Designing a minibinder against a bacterial acylphosphatase

The target is a bacterial acylphosphatase: MMKRLFIKVYGKVQGVGFRYYTQQKAQQLGLKGWVRNEMDGSVEIEAEGDEMPLSELISFIKKGASPHGRVDQIEVVEKEPKENEKKFTIQY

The starting minibinder is: MKLIIDRDLNLKEFSPPDFVREIMRILREAKKRGVKEVRVIIDLSDPGPAIELEVDVEDVKDEN

This is the structural model for those sequences.
């Protein structure tokens, strides 16, 4: 069943390769969507796919995603699926 | 707007290995109760023996 999640991640998550590792993992999981740095120092993600791949992505993020990052808080909100994305991209 | 409501959405049954599965269960349960939006907040900075989850539900009563 297709689901879409908005995920906001706080911690040491910018300047540590977080977006790159998140993109690589999401692509491995077959997820679509995007990841972006925010001006407040957080990283925002929208990911769309099946529930199990989405759960695996969140678990990956919880572990820090990057060897040099640290995740202090994750917010998750369910969104309506868009079903119009072919990739998982880094947005600027 | 952010509201914290009903910590009884099965939060006390969370375990570290399966907490992500519990996040998805919380989202499903809130939808069944007719909640318009659920924001699950996972605070990993808490120095406790277990991961605590706070479930916030945005109440949009002011849209009408």
């Amino acid at each position: 069943m297709m689901k879409r999640l908005f995920i906001k991640v706080y911690g040491k998550v910018q300047g540590v390769g977080f977006r790159y590792y998140t993109q690589q993992k999401a692509q491995q999981l077959g997820l679509k969507g995007w990841v972006r740095n925010e001006m407040d120092g957080s990283v925002e993600i929208e990911a769309e796919g099946d529930e199990m791949p989405l759960s695996e992505l969140i678990s990956f993020i919880k572990k820090g995603a990057s060897p040099h990052g640290r995740v202090d808080q994750i917010e998750v909100v369910e969104k309506e699926p868009k079903e119009n994305e072919k990739k998982f991209t880094i947005q600027y | 707007m952010k509201l914290i409501i009903d910590r009884d959405l099965n939060l006390k049954e969370f375990s570290p290995p399966d907490f992500v599965r519990e996040i998805m269960r919380i989202l499903r349960e809130a939808k069944k109760r007719g909640v318009k939006e659920v924001r699950v907040i996972i605070d990993l900075s808490d120095p406790g023996p277990a991961i605590e989850l706070e479930v916030d539900v945005e109440d949009v009563k002011d849209e009408n």

Nothing here has been tested at the bench, and every structure and change in binding is a model's prediction.

1. What does V40I do in the binder's second strand? Prediction: The mutant binds better and becomes the parent, the design on which further mutations are made. Both valine and isoleucine pair with target V76 through a backbone hydrogen bond, while binder R39 loses some packing against target E75. The extra methyl group may fill space better while still suiting a strand, but the contacts show no clear cause.

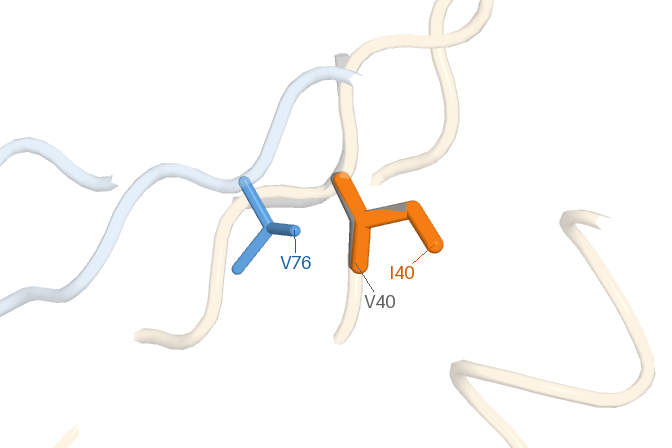
V40I beside target V76, with the old side chain in gray, the new one in orange and the target in blue. Throughout, dashed lines are the polar contacts of just the one model drawn; some don't hold up in repeat predictions, and the text doesn't count them.

2. How does V20N/V38M fare? Prediction: Binding is far worse, and the parent stays. In the parent, V20 on the binder's first helix rests against S55, I58 and S59 of a target helix, while binder V38 only grazes the target strand at V76 to E78. The mutant cannot be placed reliably on the target. Burying a polar amide against target I58 could be costly, though the longer methionine may share the blame.

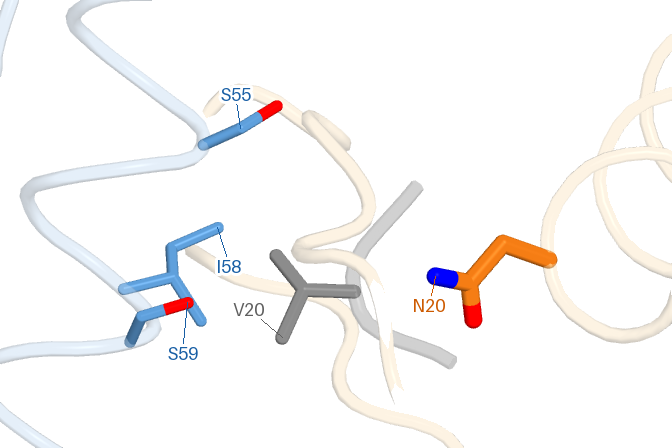
V20N overlaid on the parent's pose, with target S55, I58 and S59.

3. What comes of P17E/V20A/S45T? Prediction: This mutant binds better, and all three mutations carry forward. Binder P17 has no lasting partner, whereas E17 forms a salt bridge with target K63. A20 keeps valine's contacts with target S55, I58 and S59, and T45 trades a backbone hydrogen bond to target D72 for packing against it. Binder F19 gains target I58 and I74, and binder P16 gains target K63, although M24 and I42 each lose some packing. The smaller alanine may let the helix settle differently, but its contribution is not isolated.

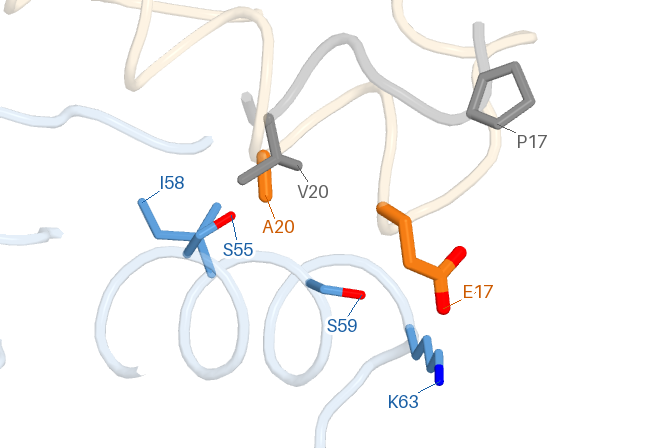
V20A and P17E with target S55, I58, S59 and K63.

4. What is the effect of M24Y/L27M/R39V? Prediction: The mutant binds far worse and is dropped. The parent's M24 lies against target K3, E51 and S55, its L27 skims target L5, V76 and E78, and its R39 forms a salt bridge with target E75 while leaning on V77. No dependable complex emerges for the mutant. Valine cannot keep that salt bridge, and a rigid tyrosine may not fit where flexible methionine does, so several causes are plausible.

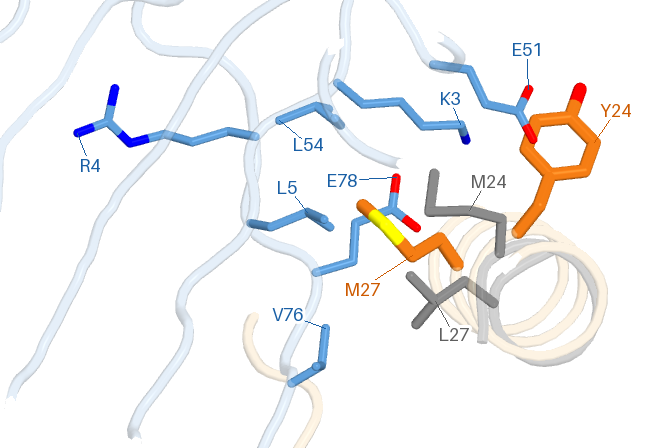
M24Y and L27M overlaid on the parent's pose, near target K3, L5, E51, V76 and E78.

5. What about L27Y alone? Prediction: Binding is far worse, so leucine stays. Binder L27 makes only glancing contact with target L5, V76 and E78, yet with tyrosine there the model finds no convincing way to dock the binder. The larger, more polar ring may disturb how the helix sits against the target or the rest of the binder. A light contact does not mean that a position is free to change.

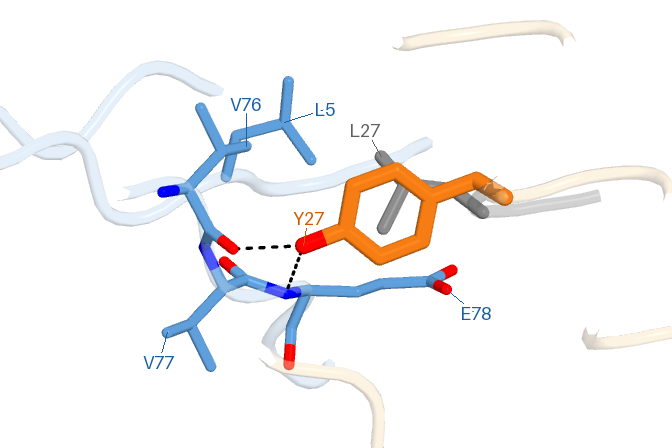
L27Y with target L5, V76, V77 and E78.

6. Does P16A/E37V/D43N change anything? Prediction: It binds about as well as the parent, which is kept. Alanine at binder position 16 touches target S59 and K63 as proline does. V37 gives up glutamate's contact with target V77, and N43, like the aspartate before it, only brushes target D72 and Q73. Meanwhile binder M24 picks up target L5, and binder I42 picks up target I74. These changes may each be minor, or they may cancel.

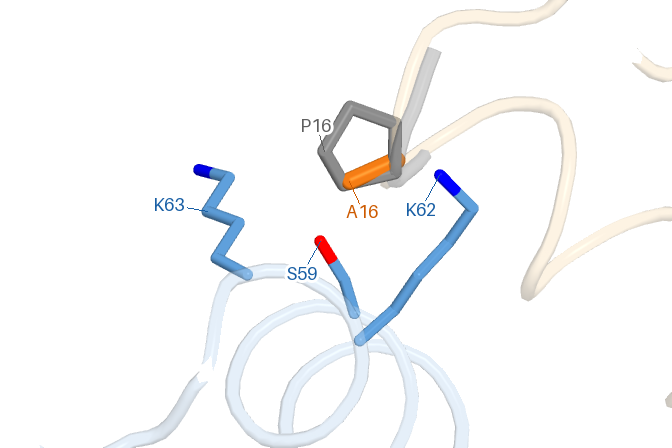
P16A with target S59, K62 and K63.

7. Where does E17T/F19W/I41K lead? Prediction: It leads to worse binding, and none of it is retained. T17 loses the salt bridge to target K63. W19 still meets target I58 and K62 but no longer I74, and K41 keeps target E75 while losing Q73, with no salt bridge despite its positive charge. Binder M24 gains target L54. Each mutated position gives something up, so the decline cannot be assigned to just one.

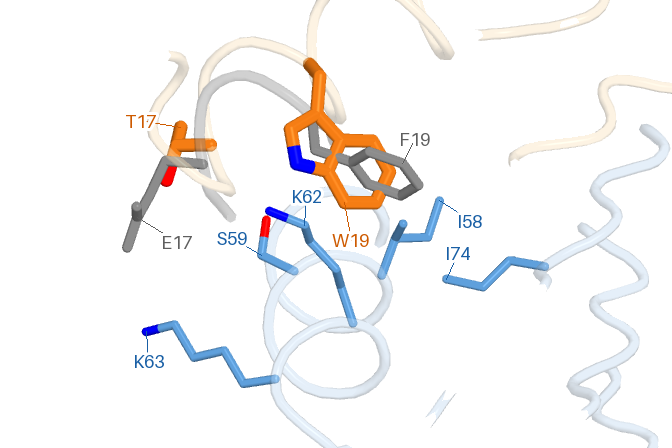
F19W and E17T with target I58, S59, K62, K63 and I74.

8. How does the binder respond to I40L/I41W/D43N in its second strand? Prediction: Binding is essentially unchanged, and the parent stands. L40 keeps the backbone hydrogen bond to target V76 and now packs against that residue, while binder I23 loses its contact there. W41 touches target E75 but not Q73, N43 remains peripheral, and binder V38 adds a backbone hydrogen bond to target E78. The gains and losses appear to balance.

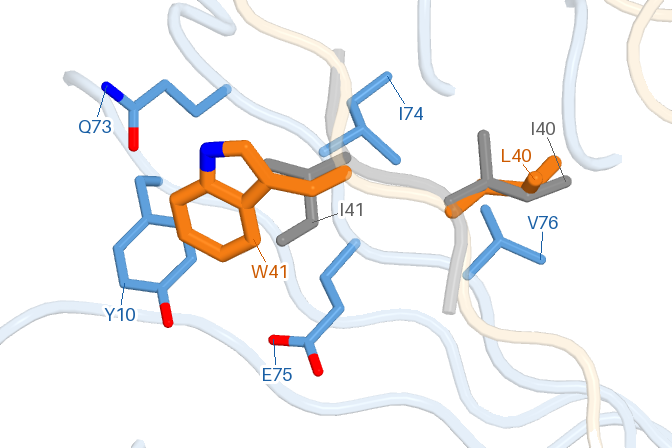
I41W and I40L with target Y10 and Q73 to V76.

9. What happens with E37V/D43T/T45H? Prediction: The mutant binds far worse and is set aside. In the parent, E37 touches target V77, D43 lies at the fringe of target D72 and Q73, and T45 sits against target D72. The mutant's placement is too uncertain to read contacts from. Because E37V is tolerated in mutant 6, suspicion falls on D43T and T45H. They flank binder L44 and might distort the place where the strand turns into a loop.

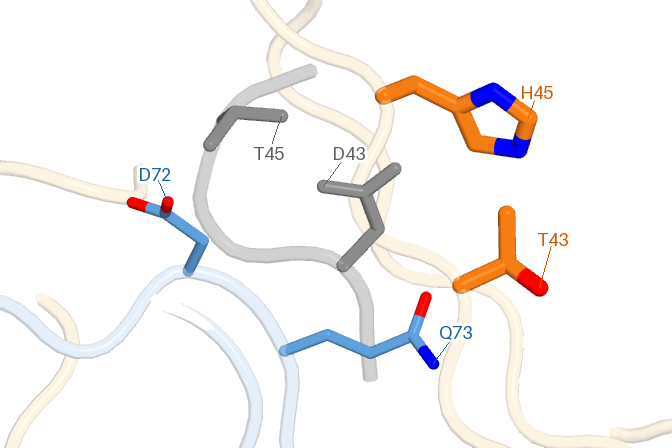
T45H and D43T overlaid on the parent's pose, with target D72 and Q73.

10. How does F14M/I42A/D43N compare with the parent? Prediction: It binds better and takes over as parent. The mutated positions keep their roles: the backbone of M14 hydrogen bonds to target K62, A42 pairs with the backbone of target I74, and N43 stays in faint contact with target D72 and Q73. Elsewhere, the backbone of binder L11 gains a hydrogen bond to target K62, and binder E17 loses its salt bridge to target K63. Less bulk at positions 14 and 42 may let the loop close around K62, though neither mutation is tested alone.

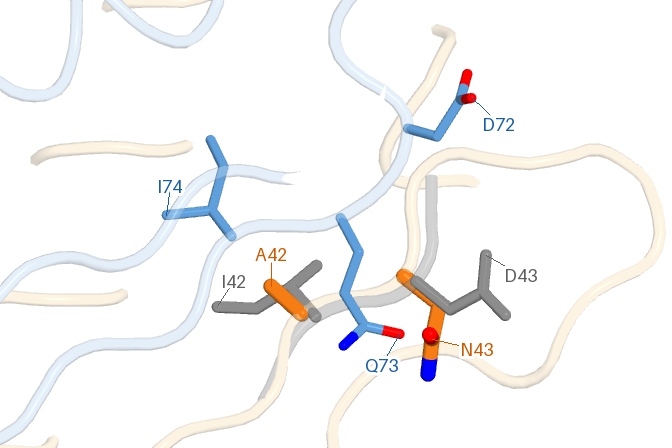
I42A and D43N with target D72, Q73 and I74.

11. What does F19I do in the first helix? Prediction: Binding gets worse, and phenylalanine is kept. Binder F19 spans target I58, K62 and I74, whereas isoleucine reaches only K62. The backbones of binder L11, K12 and M14 also lose their hydrogen bonds to that lysine. Binder E17 regains its salt bridge and M24 touches target L5, but these do not compensate. The ring seems both to fill the space between the target's helix and strand and to support the loop's hold on K62.

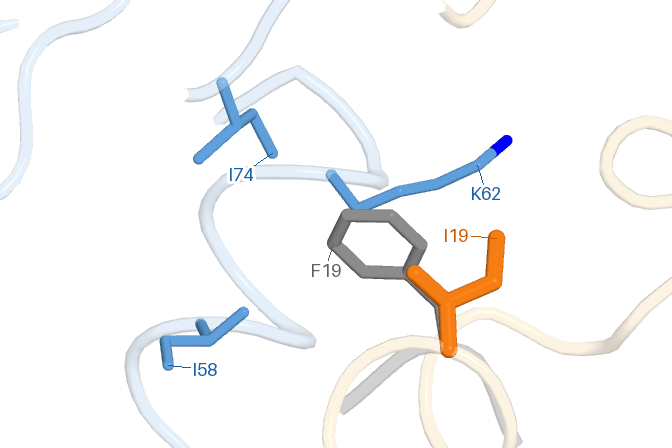
F19I with target I58, K62 and I74.

12. Does R21H make a difference? Prediction: The mutant binds about the same and is not carried forward. Arginine and histidine alike make only marginal contact with target S55, and nothing else shifts at the interface. This helix position probably contributes little, which would explain why its length and charge can change.

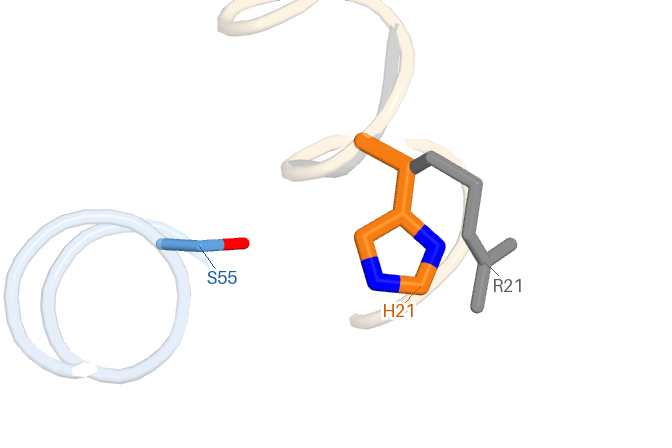
R21H beside target S55.

13. What follows from P47G in the loop after the second strand? Prediction: Better binding follows, and G47 joins the parent. Neither proline nor glycine makes a stable contact with the target, so the contacts do not explain the gain. One possibility is that a more flexible loop lets the neighboring strand sit with less strain.

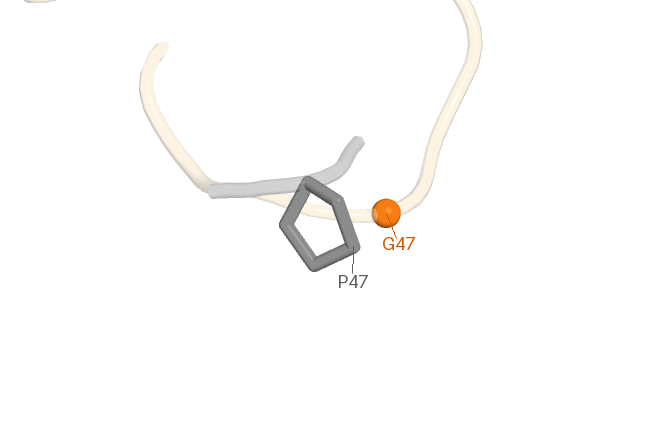
P47G, with no target residue near enough to show.

14. How does R28G/A42E/L44G turn out? Prediction: It binds far worse, leaving the parent in place. G28 loses the salt bridge to target E51. G44 keeps its backbone hydrogen bond to target D72 but loses leucine's packing against target K62, V71, D72 and I74. E42 stays paired with target I74 and forms a salt bridge to target K62, while binder L11, K12 and M14 all let go of that lysine. Binder E17 also bridges to target K63. The new charge pairs apparently cannot make up for what is removed, and glycine may weaken the helix as well.

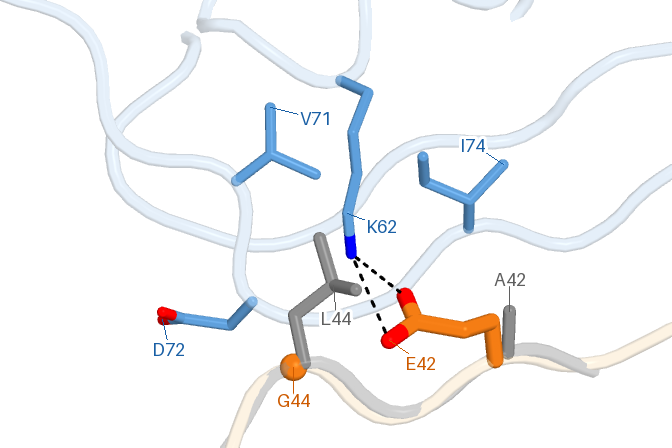
L44G and A42E with target K62, V71, D72 and I74.

15. What does E52R/V55M do in the binder's third strand? Prediction: The pair binds better and is adopted. Neither position has a persistent target contact before or after, and the only change at the interface is the loss of binder K12's backbone hydrogen bond to target K62. That does not account for the result, which may reflect an indirect effect on the binder's fold or overall charge.

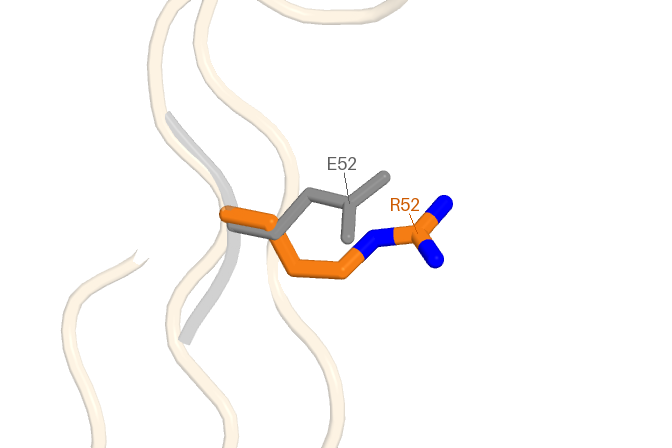
E52R, with no target residue within drawing distance.

16. What is the result of I23W/M24I/L27Y? Prediction: Binding is far worse, and the parent is retained. W23 adds target S55 to isoleucine's contacts with I58 and V76, and I24 adds target M52 to E51 and S55. Y27 leaves target L5 for K3 and E78, hydrogen bonding to the latter. Binder P16 rearranges its contacts, and binder F19 loses target I74 while gaining S59. The bulkier side chains may lever the helix out of position despite their new contacts, which would fit the result for L27Y alone.

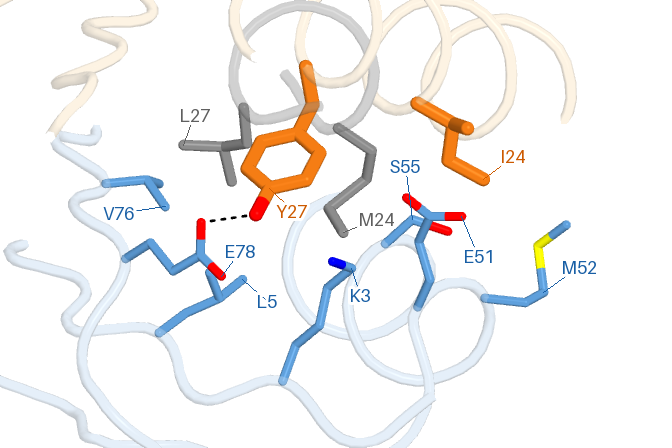
M24I and L27Y with target K3, L5, E51, M52, S55, V76 and E78.

The best design is mutant 15, which carries F14M/P17E/V20A/V40I/I42A/D43N/S45T/P47G/E52R/V55M and is predicted to bind far better than the start, in a confidently modelled complex.

Its sequence is: MKLIIDRDLNLKEMSPEDFAREIMRILREAKKRGVKEVRIIANLTDGGPAIRLEMDVEDVKDEN

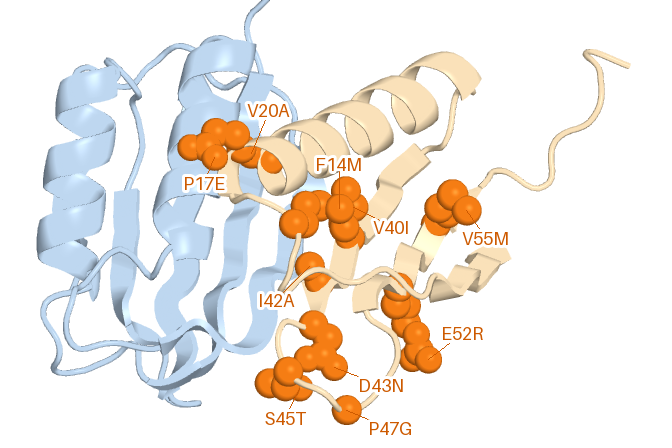
The final complex, with the target in pale blue, the binder in pale orange and the side chains that differ from the start as orange spheres.

The predictions favor a binder that pairs a strand with the target's strand and lays a helix against the target's helix. Binder I40, A42 and L44 make backbone hydrogen bonds to target V76, I74 and D72. The preferred designs have an aliphatic residue at 40, as little as alanine at 42, and leucine at 44 to cover target K62 and V71. Along the binder helix, they have phenylalanine at 19 to reach target I58, K62 and I74, a small nonpolar residue at 20, and medium-sized hydrophobic residues at 23, 24 and 27.

Around this core, the binder's loop backbone holds target K62, and binder E17, R28, K31 and R39 form salt bridges with target K63, E51, E78 and E75, respectively. The E17 bridge comes and goes, so it appears less essential. Changes away from the interface, at binder position 47 and at 52 and 55 together, also improve predicted binding.

The clearest things to avoid are isoleucine at 19 and tyrosine at 27, each predicted to weaken binding by itself. With less certainty, because they come in combination, the predictions also disfavor a polar residue at 20, large aromatics at 23 or 24, D43T with T45H, and removing the side chains that binder R28, R39 and L44 bring to the interface.